The target is the type VI secretion system protein ImpM from Niveibacterium, or possibly one domain of it: MAESQRALGPAWLDRYLTAPVWRFVLTPGVLGSQGWAGVLLPSVDRVGRYFPLTVCAPLDGVLLERATLDLLSSWLDRAEAAARACLAHDATVDGFEASLAAIGLPALFPAMPSQAANALLQRASPVELDRTASGPDLGTLADGVLAQVLRGYTLWWQAGGRAFLHQHLPAAARYTSMIDQTFGA

The starting design is a 70-residue minibinder: QSVIERAARALQRVMRELGLDEEDEDEDEETVVTIREVDDDGEPDFEITGYKIKGRVILIIKLNIFALLQ

Backbone model:
Amino acid sequence: MAESQRALGPAWLDRYLTAPVWRFVLTPGVLGSQGWAGVLLPSVDRVGRYFPLTVCAPLDGVLLERATLDLLSSWLDRAEAAARACLAHDATVDGFEASLAAIGLPALFPAMPSQAANALLQRASPVELDRTASGPDLGTLADGVLAQVLRGYTLWWQAGGRAFLHQHLPAAARYTSMIDQTFGA
Amino acid sequence: QSVIERAARALQRVMRELGLDEEDEDEDEETVVTIREVDDDGEPDFEITGYKIKGRVILIIKLNIFALLQ
């Protein structure tokens, strides 16, 4: 079997340095009681060690629902821009700190878990539903079910690219795959 | 994995030291907290820097990827 460390030498480094930005959401319980959203980029320190750069902020009361990504979109755009500016050759600490201060907060999320989704997953009967103008609100129920089954998971994605869910934080072997999208194909 | 677990605990310490959930009398005060852990050669296994600006927190997290791949 090819040992991945030998095959990972210069090819891995080149893929690491050109890897795309990953965006992420961590649900509560993964890193303490709060959720998190952020961006992950490749970085190399002054002595040549490969330290991925993460810029992230806590989210109070976050549930991972379809609307979560829409609410975070503009904040993630700004966080990514600030992180990329930090990696520029002429970046300064003062310039980077000013960029962080300008990012602001992630959008607030609904704090209320869905009682209907919880009851349904507990196999309760009957389960009362919210309504829309046209009838029962199954969309809201679906979002609530998704949020509940995704507790303890983390979500990772690239703009226009790959996306995955992981139970808790990804392991080191997964990070290699995140950098080298063709590795192990 | 133990590096990821240690980094998670350090992150919780940074959040606690920044007072993320506490009301702050000096809300315009900027606070920076850095926690790093090192390997046997004195190089960081990870470094976590937290900035609290106007009651808001942004974290910068660096992990030593080669330590994770060993």
């Amino acid at each position: 079997m090819a040992e991945s460390q030998r095959a990972l030498g210069p090819a891995w480094l080149d893929r690491y340095l050109t890897a795309p930005v990953w965006r992420f959401v961590l649900t509560p319980g993964v890193l303490g009681s709060q959720g998190w959203a952020g961006v992950l980029l490749p970085s190399v320190d002054r002595v040549g060690r490969y330290f991925p750069l993460t810029v992230c902020a806590p989210l109070d009361g976050v549930l991972l629902e379809r609307a979560t990504l829409d609410l975070l979109s503009s904040w993630l755009d700004r966080a990514e821009a600030a992180a990329r500016a930090c990696l520029a050759h002429d970046a300064t600490v003062d310039g980077f700190e000013a960029s962080l201060a300008a990012i602001g907060l992630p959008a607030l999320f609904p704090a209320m878990p869905s009682q209907a989704a919880n009851a349904l997953l507990q196999r309760a009967s009957p389960v009362e539903l919210d309504r829309t103008a046209s009838g029962p609100d199954l969309g809201t129920l679906a979002d609530g079910v998704l949020a509940q089954v995704l507790r303890g998971y983390t979500l990772w994605w690239q703009a226009g690219g790959r996306a995955f869910l992981h139970q808790h934080l990804p392991a080191a072997a997964r990070y290699t795959s995140m950098i080298d999208q063709t590795f192990g194909a | 994995q133990s590096v990821i677990e240690r980094a998670a605990r350090a992150l919780q310490r940074v959040m606690r030291e920044l007072g993320l959930d506490e009301e702050d009398e000096d809300e315009d005060e900027e606070t920076v907290v850095t926690i790093r852990e090192v390997d046997d050669d004195g190089e960081p296994d990870f470094e976590i820097t937290g900035y609290k600006i106007k009651g808001r927190v942004i974290l910068i997290i660096k992990l030593n990827i080669f330590a994770l791949l060993q």

The site on ImpM centers on a strand, L53 to P58. The target's R49 to P52 loop leads into it, with helix residues such as L8, Y16 and Y175 nearby, while W36, F96 and L100 offer more hydrophobic surface. All structures and binding changes here are computed, and none is confirmed by measurement. Substitutions are always in the binder, and each variant is compared with its parent, the best design so far.

Is D21L+I60L+I61H predicted to bind more strongly, more weakly or about the same? More weakly. Neither it nor the start settles into a reliable pose, so contacts cannot explain the loss. The start remains the parent.

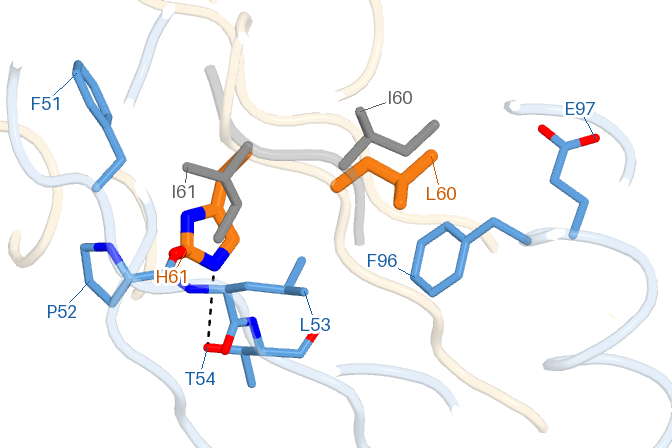
I61H and I60L near target F51 to T54 and F96, with old side chains gray, new ones orange and target residues blue. Each close-up shows one of several predicted models, with close polar atoms joined by dashes; the description keeps to bonds found in a majority of the models.

Does I60V+I65L gain or lose affinity? It gains predicted affinity and becomes the parent. A defined pose appears, with V60 in the binder's third strand against target F96, and L65 in its second helix among target Y16, F51 and Y175. Aliphatic side chains plausibly suit these aromatic surfaces, though neither substitution can take sole credit.

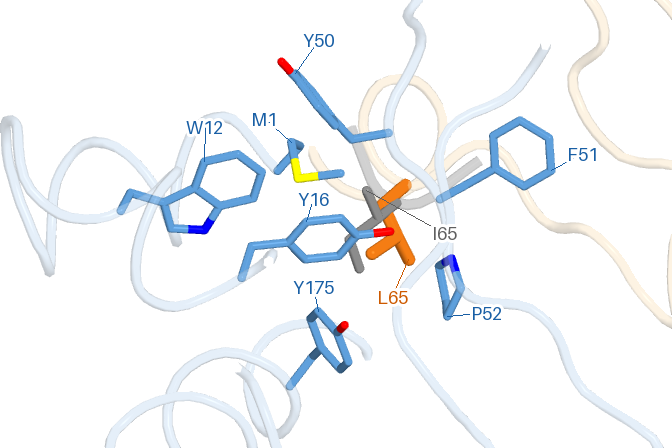
I65L among target Y16, F51 and Y175.

What's the binding outcome of L20Q+L63E+L69W? A predicted reduction. In the parent, L20 rests on target Q34, W36 and P58, L63 grazes target F51 and P52, and L69 meets target M1. The variant cannot be placed reliably, perhaps because these leucines give way to polarity, charge and bulk.

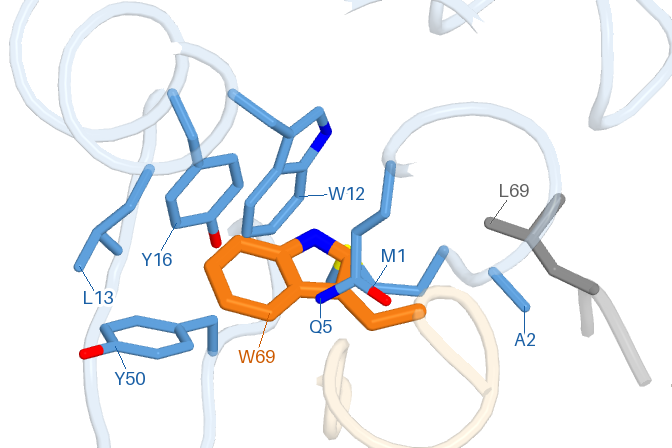
L69W overlaid on the parent's pose, near target M1, Q5 and W12.

Does E43W+P44Y+L65F affect binding? It seems to: modelled binding weakens. The binder's W43 still touches target R49 but cannot form glutamate's salt bridge, and position 44 moves from target R49 to F51. Binder F65 gains a backbone hydrogen bond to target Y50 but loses leucine's contacts with target Y16, F51 and Y175, apparently a poor trade.

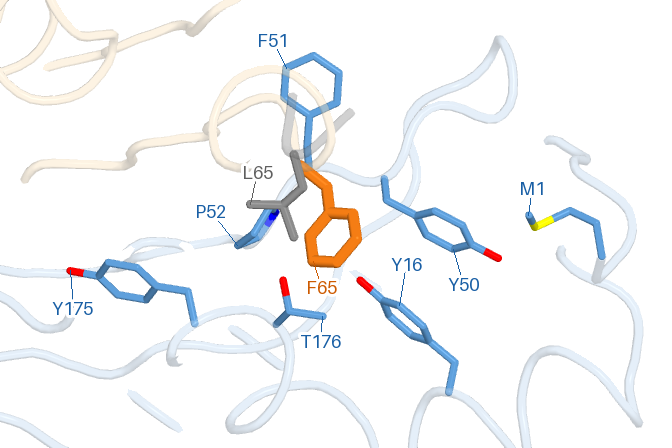
L65F beside target Y16, Y50, F51 and Y175.

Is R56F+L65I stronger, weaker or unchanged? Weaker, by prediction. Binder F56 reaches beyond arginine's partner, target L105, to a patch including V55, W75 and L100. But the pose shifts, binder I65 touches only target Y50, and the binder loses both its E43 salt bridge and its Y51 contacts with target F96 and E97. A richer local patch can accompany a poorer interface.

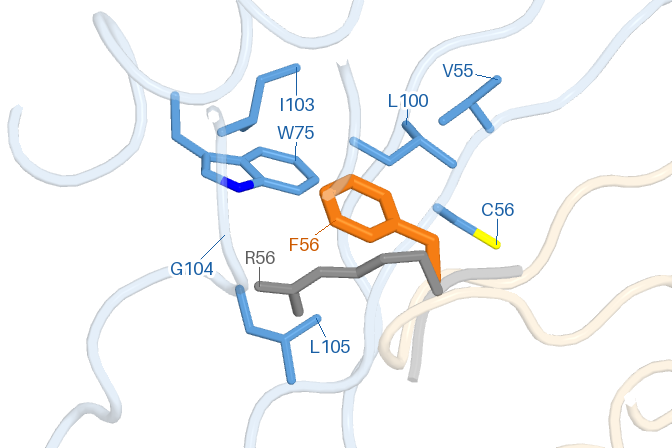
R56F in the variant's pose, near target V55, W75, L100 and L105.

Does I53M+L69F gain or lose affinity? It loses a great deal of predicted affinity, and its pose is uncertain. The parent's I53, in the second strand, sits on target L100 and A101, while its L69 meets target M1. Either spot may be sensitive to side-chain shape.

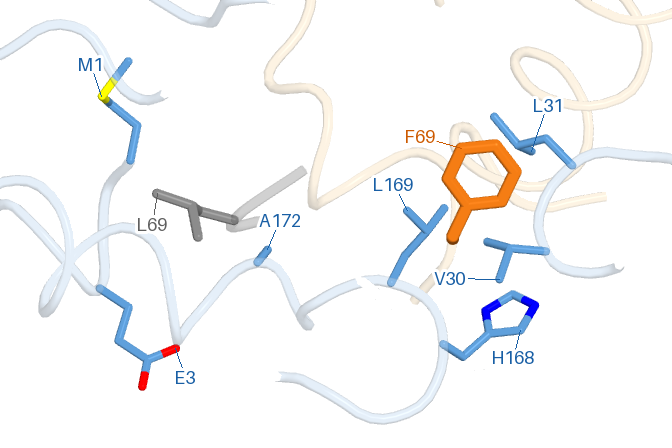
L69F overlaid on the parent's pose, near target M1, L169 and A172.

What comes of I61V+K62W+F66S? A large predicted reduction, with no dependable pose. The parent's I61 pairs backbones with target T54, its K62 lies along target F51 and L53, and its F66 brushes target Q5 and Y50. Changing neighboring strand residues may upset that pairing, while serine removes hydrophobic surface.

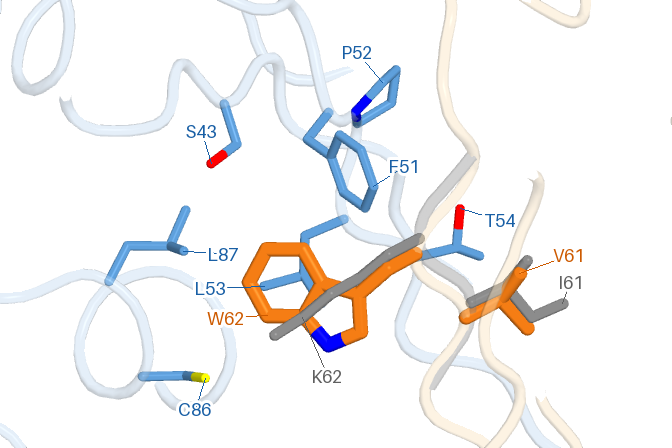
K62W and I61V along target F51 to T54.

Does V32H+V57L+F66I affect binding? It seems to: predicted binding improves, making this the parent. Binder L57 adds target W36 to valine's contact with target P58, and binder I66 settles against target L8 and Y50, where phenylalanine's contacts were light. Binder position 32 only skims target E97 either way, so the other substitutions look likelier contributors.

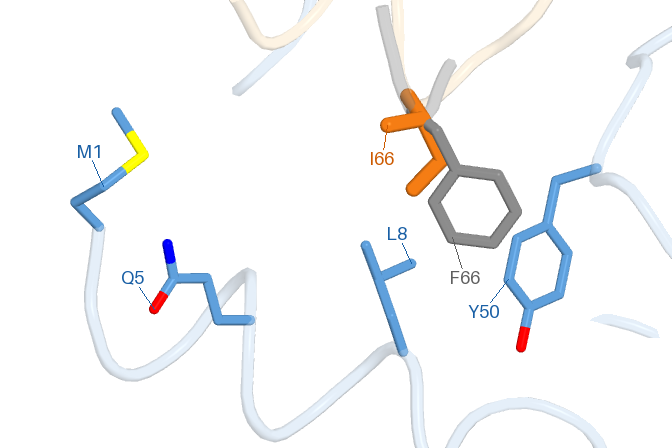
F66I near target Q5, L8 and Y50.

Is I61V+L69F stronger, weaker or unchanged? Much weaker in the prediction, and without a clear pose. The parent's L69 now lies against target A172, A173 and T176, where a rigid ring may fit badly. Trimming binder I61, which pairs with target T54, could also matter.

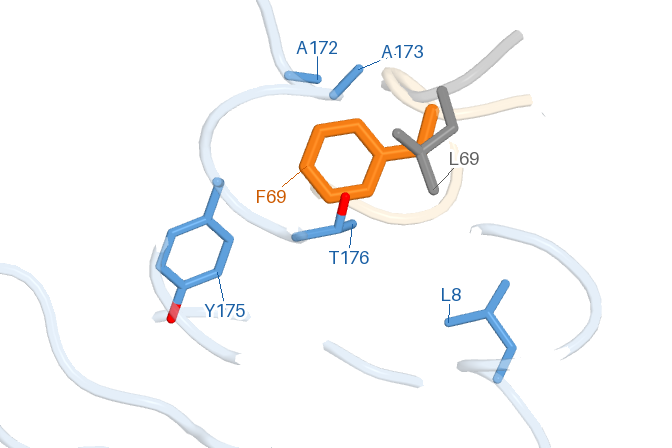
L69F overlaid on the parent's pose, near target A172, A173 and T176.

Does Y51W+L57Y gain or lose affinity? Predicted affinity falls sharply. The parent's Y51 covers target F96, E97 and L100, and its L57 meets target W36 and P58. Both replacements are larger, so crowding might explain why no convincing pose remains.

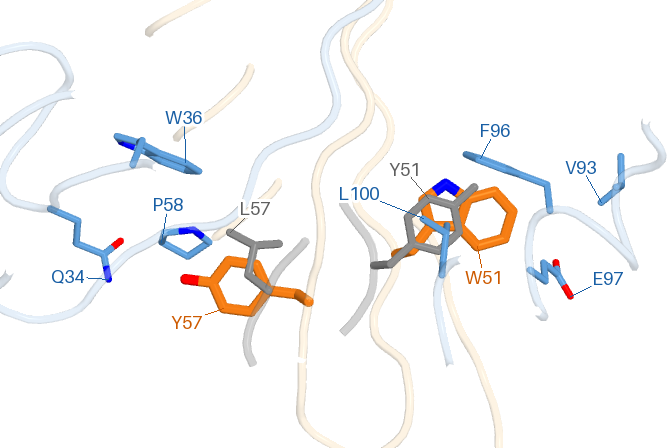
Y51W and L57Y with target W36, P58, F96 and L100.

What's the outcome of P44F+Y51N+L57W? A large reduction in modelled binding. Binder N51 keeps target L100 but loses F96 and E97. Despite their size, binder F44 and W57 make only glancing contacts around target R49 and P58, where proline and leucine sat snugly. The binder's E43 salt bridge also disappears.

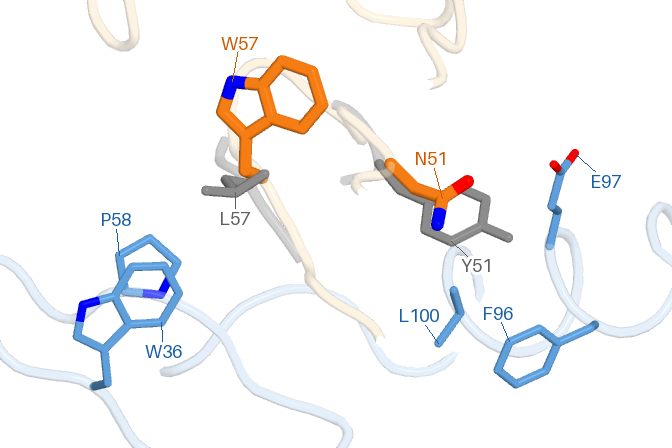
Y51N and L57W with target W36, P58, F96 and L100.

Does L11M+N64V affect binding? It seems to: predicted binding weakens greatly. M11, in the binder's first helix, keeps target L31 and adds W36. However, binder V64 loosens asparagine's contact with target F51, and binder I66 leaves target L8. These modest changes do not fully explain so large a drop.

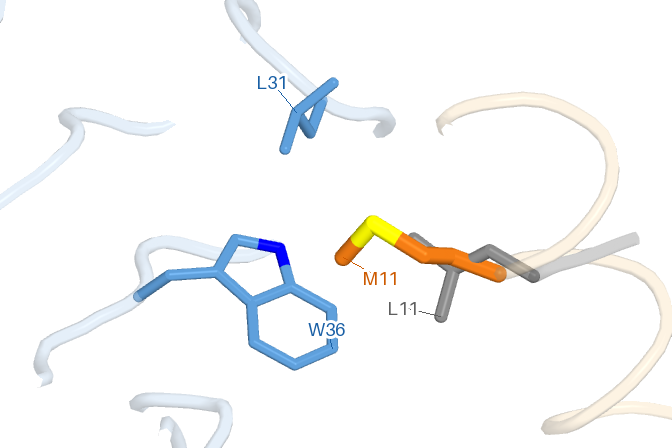
L11M beside target L31 and W36.

Is L20W+L57V stronger, weaker or unchanged? Stronger, as computed, and it becomes the parent. Binder L20 has no steady partner by this point, whereas W20 reaches from its loop to target Q34. Binder V57 gives up target W36 but keeps P58, which binder M15 now also touches. The new contacts may outweigh the lost one.

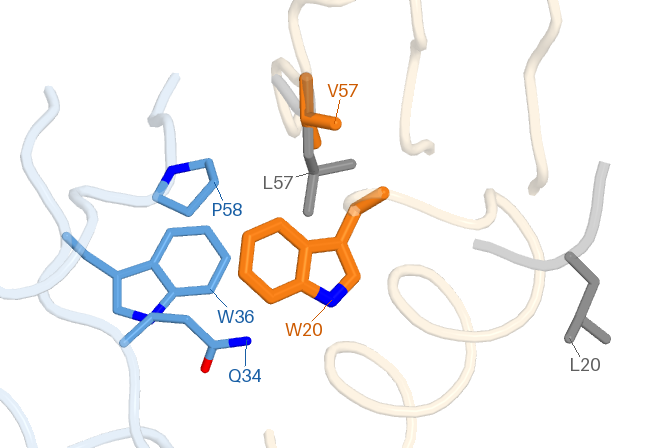
L57V and L20W near target Q34, W36 and P58.

Does L11I+E30V+I66F gain or lose affinity? It gains predicted affinity and is carried forward. Binder I66 has lost steady contact, while F66 nestles among target M1, Q5, L8, L13 and Y50. E30V removes a negative charge near target E97, probably easing repulsion, and binder I11 retains target L31 and W36. Position 66 has now changed in both directions in improved variants, suggesting that context matters.

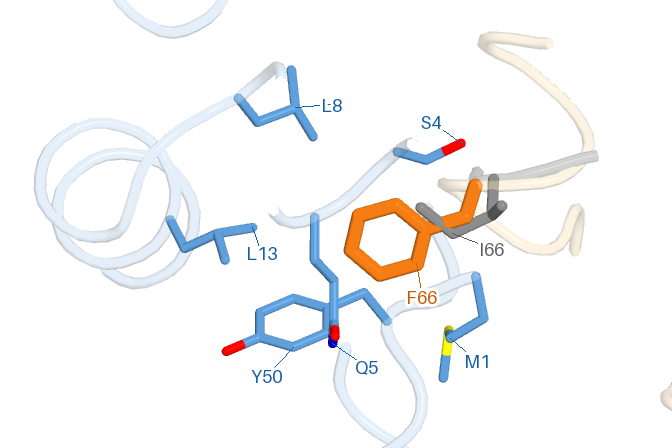
I66F among target M1, Q5, L8, L13 and Y50.

What's the binding outcome of V30N+N64E+L69W? A large predicted reduction. Binder W69 gives up leucine's seat on target L8, A172 and T176 and merely brushes target R6, suggesting it is too bulky. Binder E64 loosens contact with target F51, and the binder's E43 salt bridge is lost. Position 30 still just skims target E97.

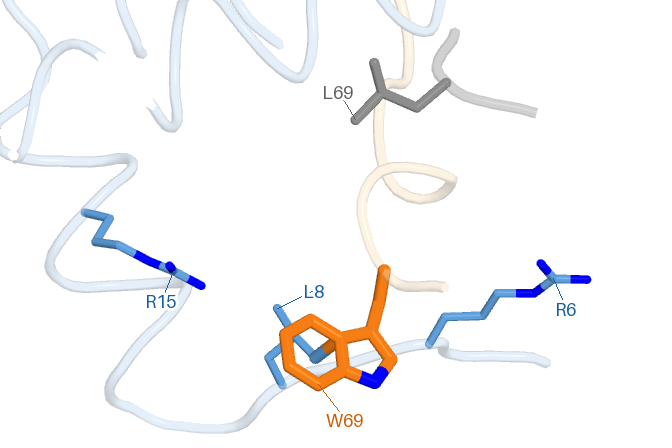
L69W in the variant's pose, near target R6, L8 and R15.

Does I58K+L65K affect binding? It seems to: computed binding weakens. Binder K58 keeps target I103 and adds a hydrogen bond to the backbone of target L100, while binder K65 forms a salt bridge with target D180. Yet leucine's contacts with target W12, Y16, P52 and Y175 vanish, and the polar gains apparently cannot replace them.

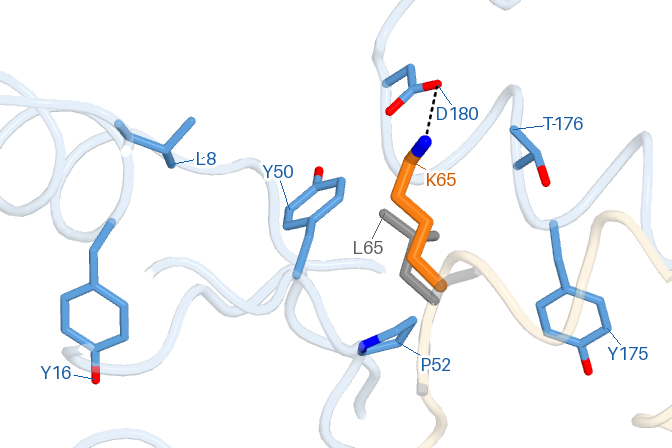
L65K near target Y16, Y50, Y175 and D180.

Is I11Y+I53V stronger, weaker or unchanged? Far weaker, by prediction, with an unresolved pose. Tyrosine may crowd target L31 and W36, where binder I11 sits, and valine may cover target L100 and A101 less well than binder I53 does.

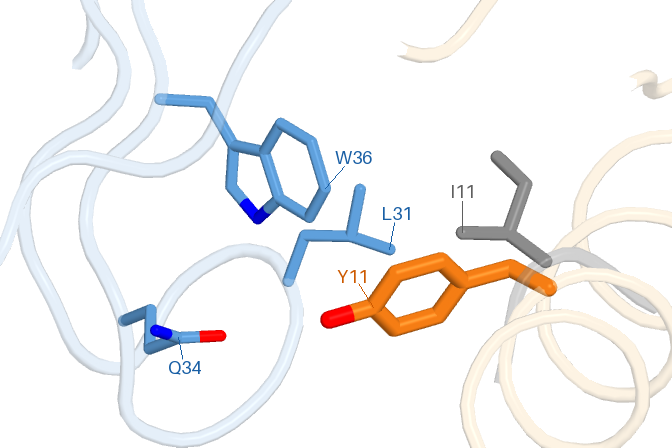
I11Y near target L31, Q34 and W36.

Does R56K+L59F gain or lose affinity? Neither: predicted affinity is about the same, so the parent stays. Binder K56 keeps target G104 and L105 and adds a hydrogen bond to the backbone of target A101. Binder F59, like leucine, touches target W36 and pairs backbones with target C56, which may explain the tolerance.

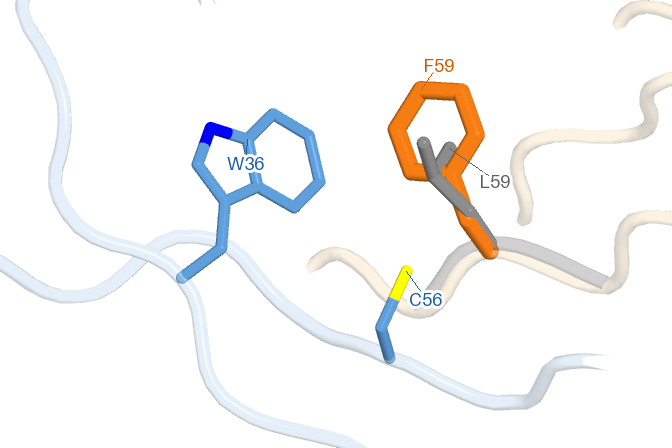
L59F beside target W36 and C56.

The best design overall is the L11I+E30V+I66F variant, predicted to bind far better than the start: QSVIERAARAIQRVMRELGWDEEDEDEDEVTHVTIREVDDDGEPDFEITGYKIKGRVILVIKLNLFALLQ

Its net differences from the start are L11I+L20W+E30V+I60V+I65L, since positions 57 and 66 return to their original residues.

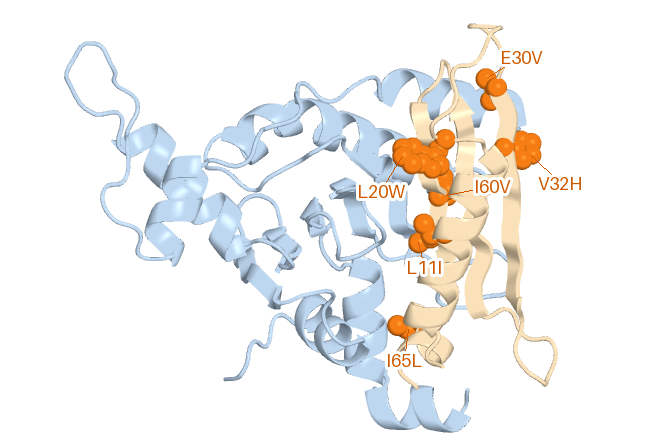
The final complex, with the target pale blue, the binder pale orange and side chains that differ from the start as orange spheres.

For this target, the predictions favor a paired strand flanked by well-fitted hydrophobic side chains. Binder L59, I61, L63 and L65 make backbone hydrogen bonds with target C56, T54, P52 and Y50, respectively. In the binder's second helix, they favor leucine at 65 for the aromatic cluster around target Y16 and Y175, leucine at 69 against target L8, A172 and T176, and, in the final setting, phenylalanine at 66.

On one flank, binder Y51, I53 and V60 cover the target helix bearing F96 and L100. On the other, binder I11, M15, W20 and V57 cover target L31, Q34, W36 and P58. The favored charge pattern keeps binder E43 opposite target R49 and leaves binder position 30 neutral beside target E97.

Because every variant combines substitutions, single-position preferences remain inferences. Still, the predictions argue against aromatic rings at binder position 69, large rings at 57, replacing L65, Y51, I53 or N64, and adding a new contact at the cost of established hydrophobic packing.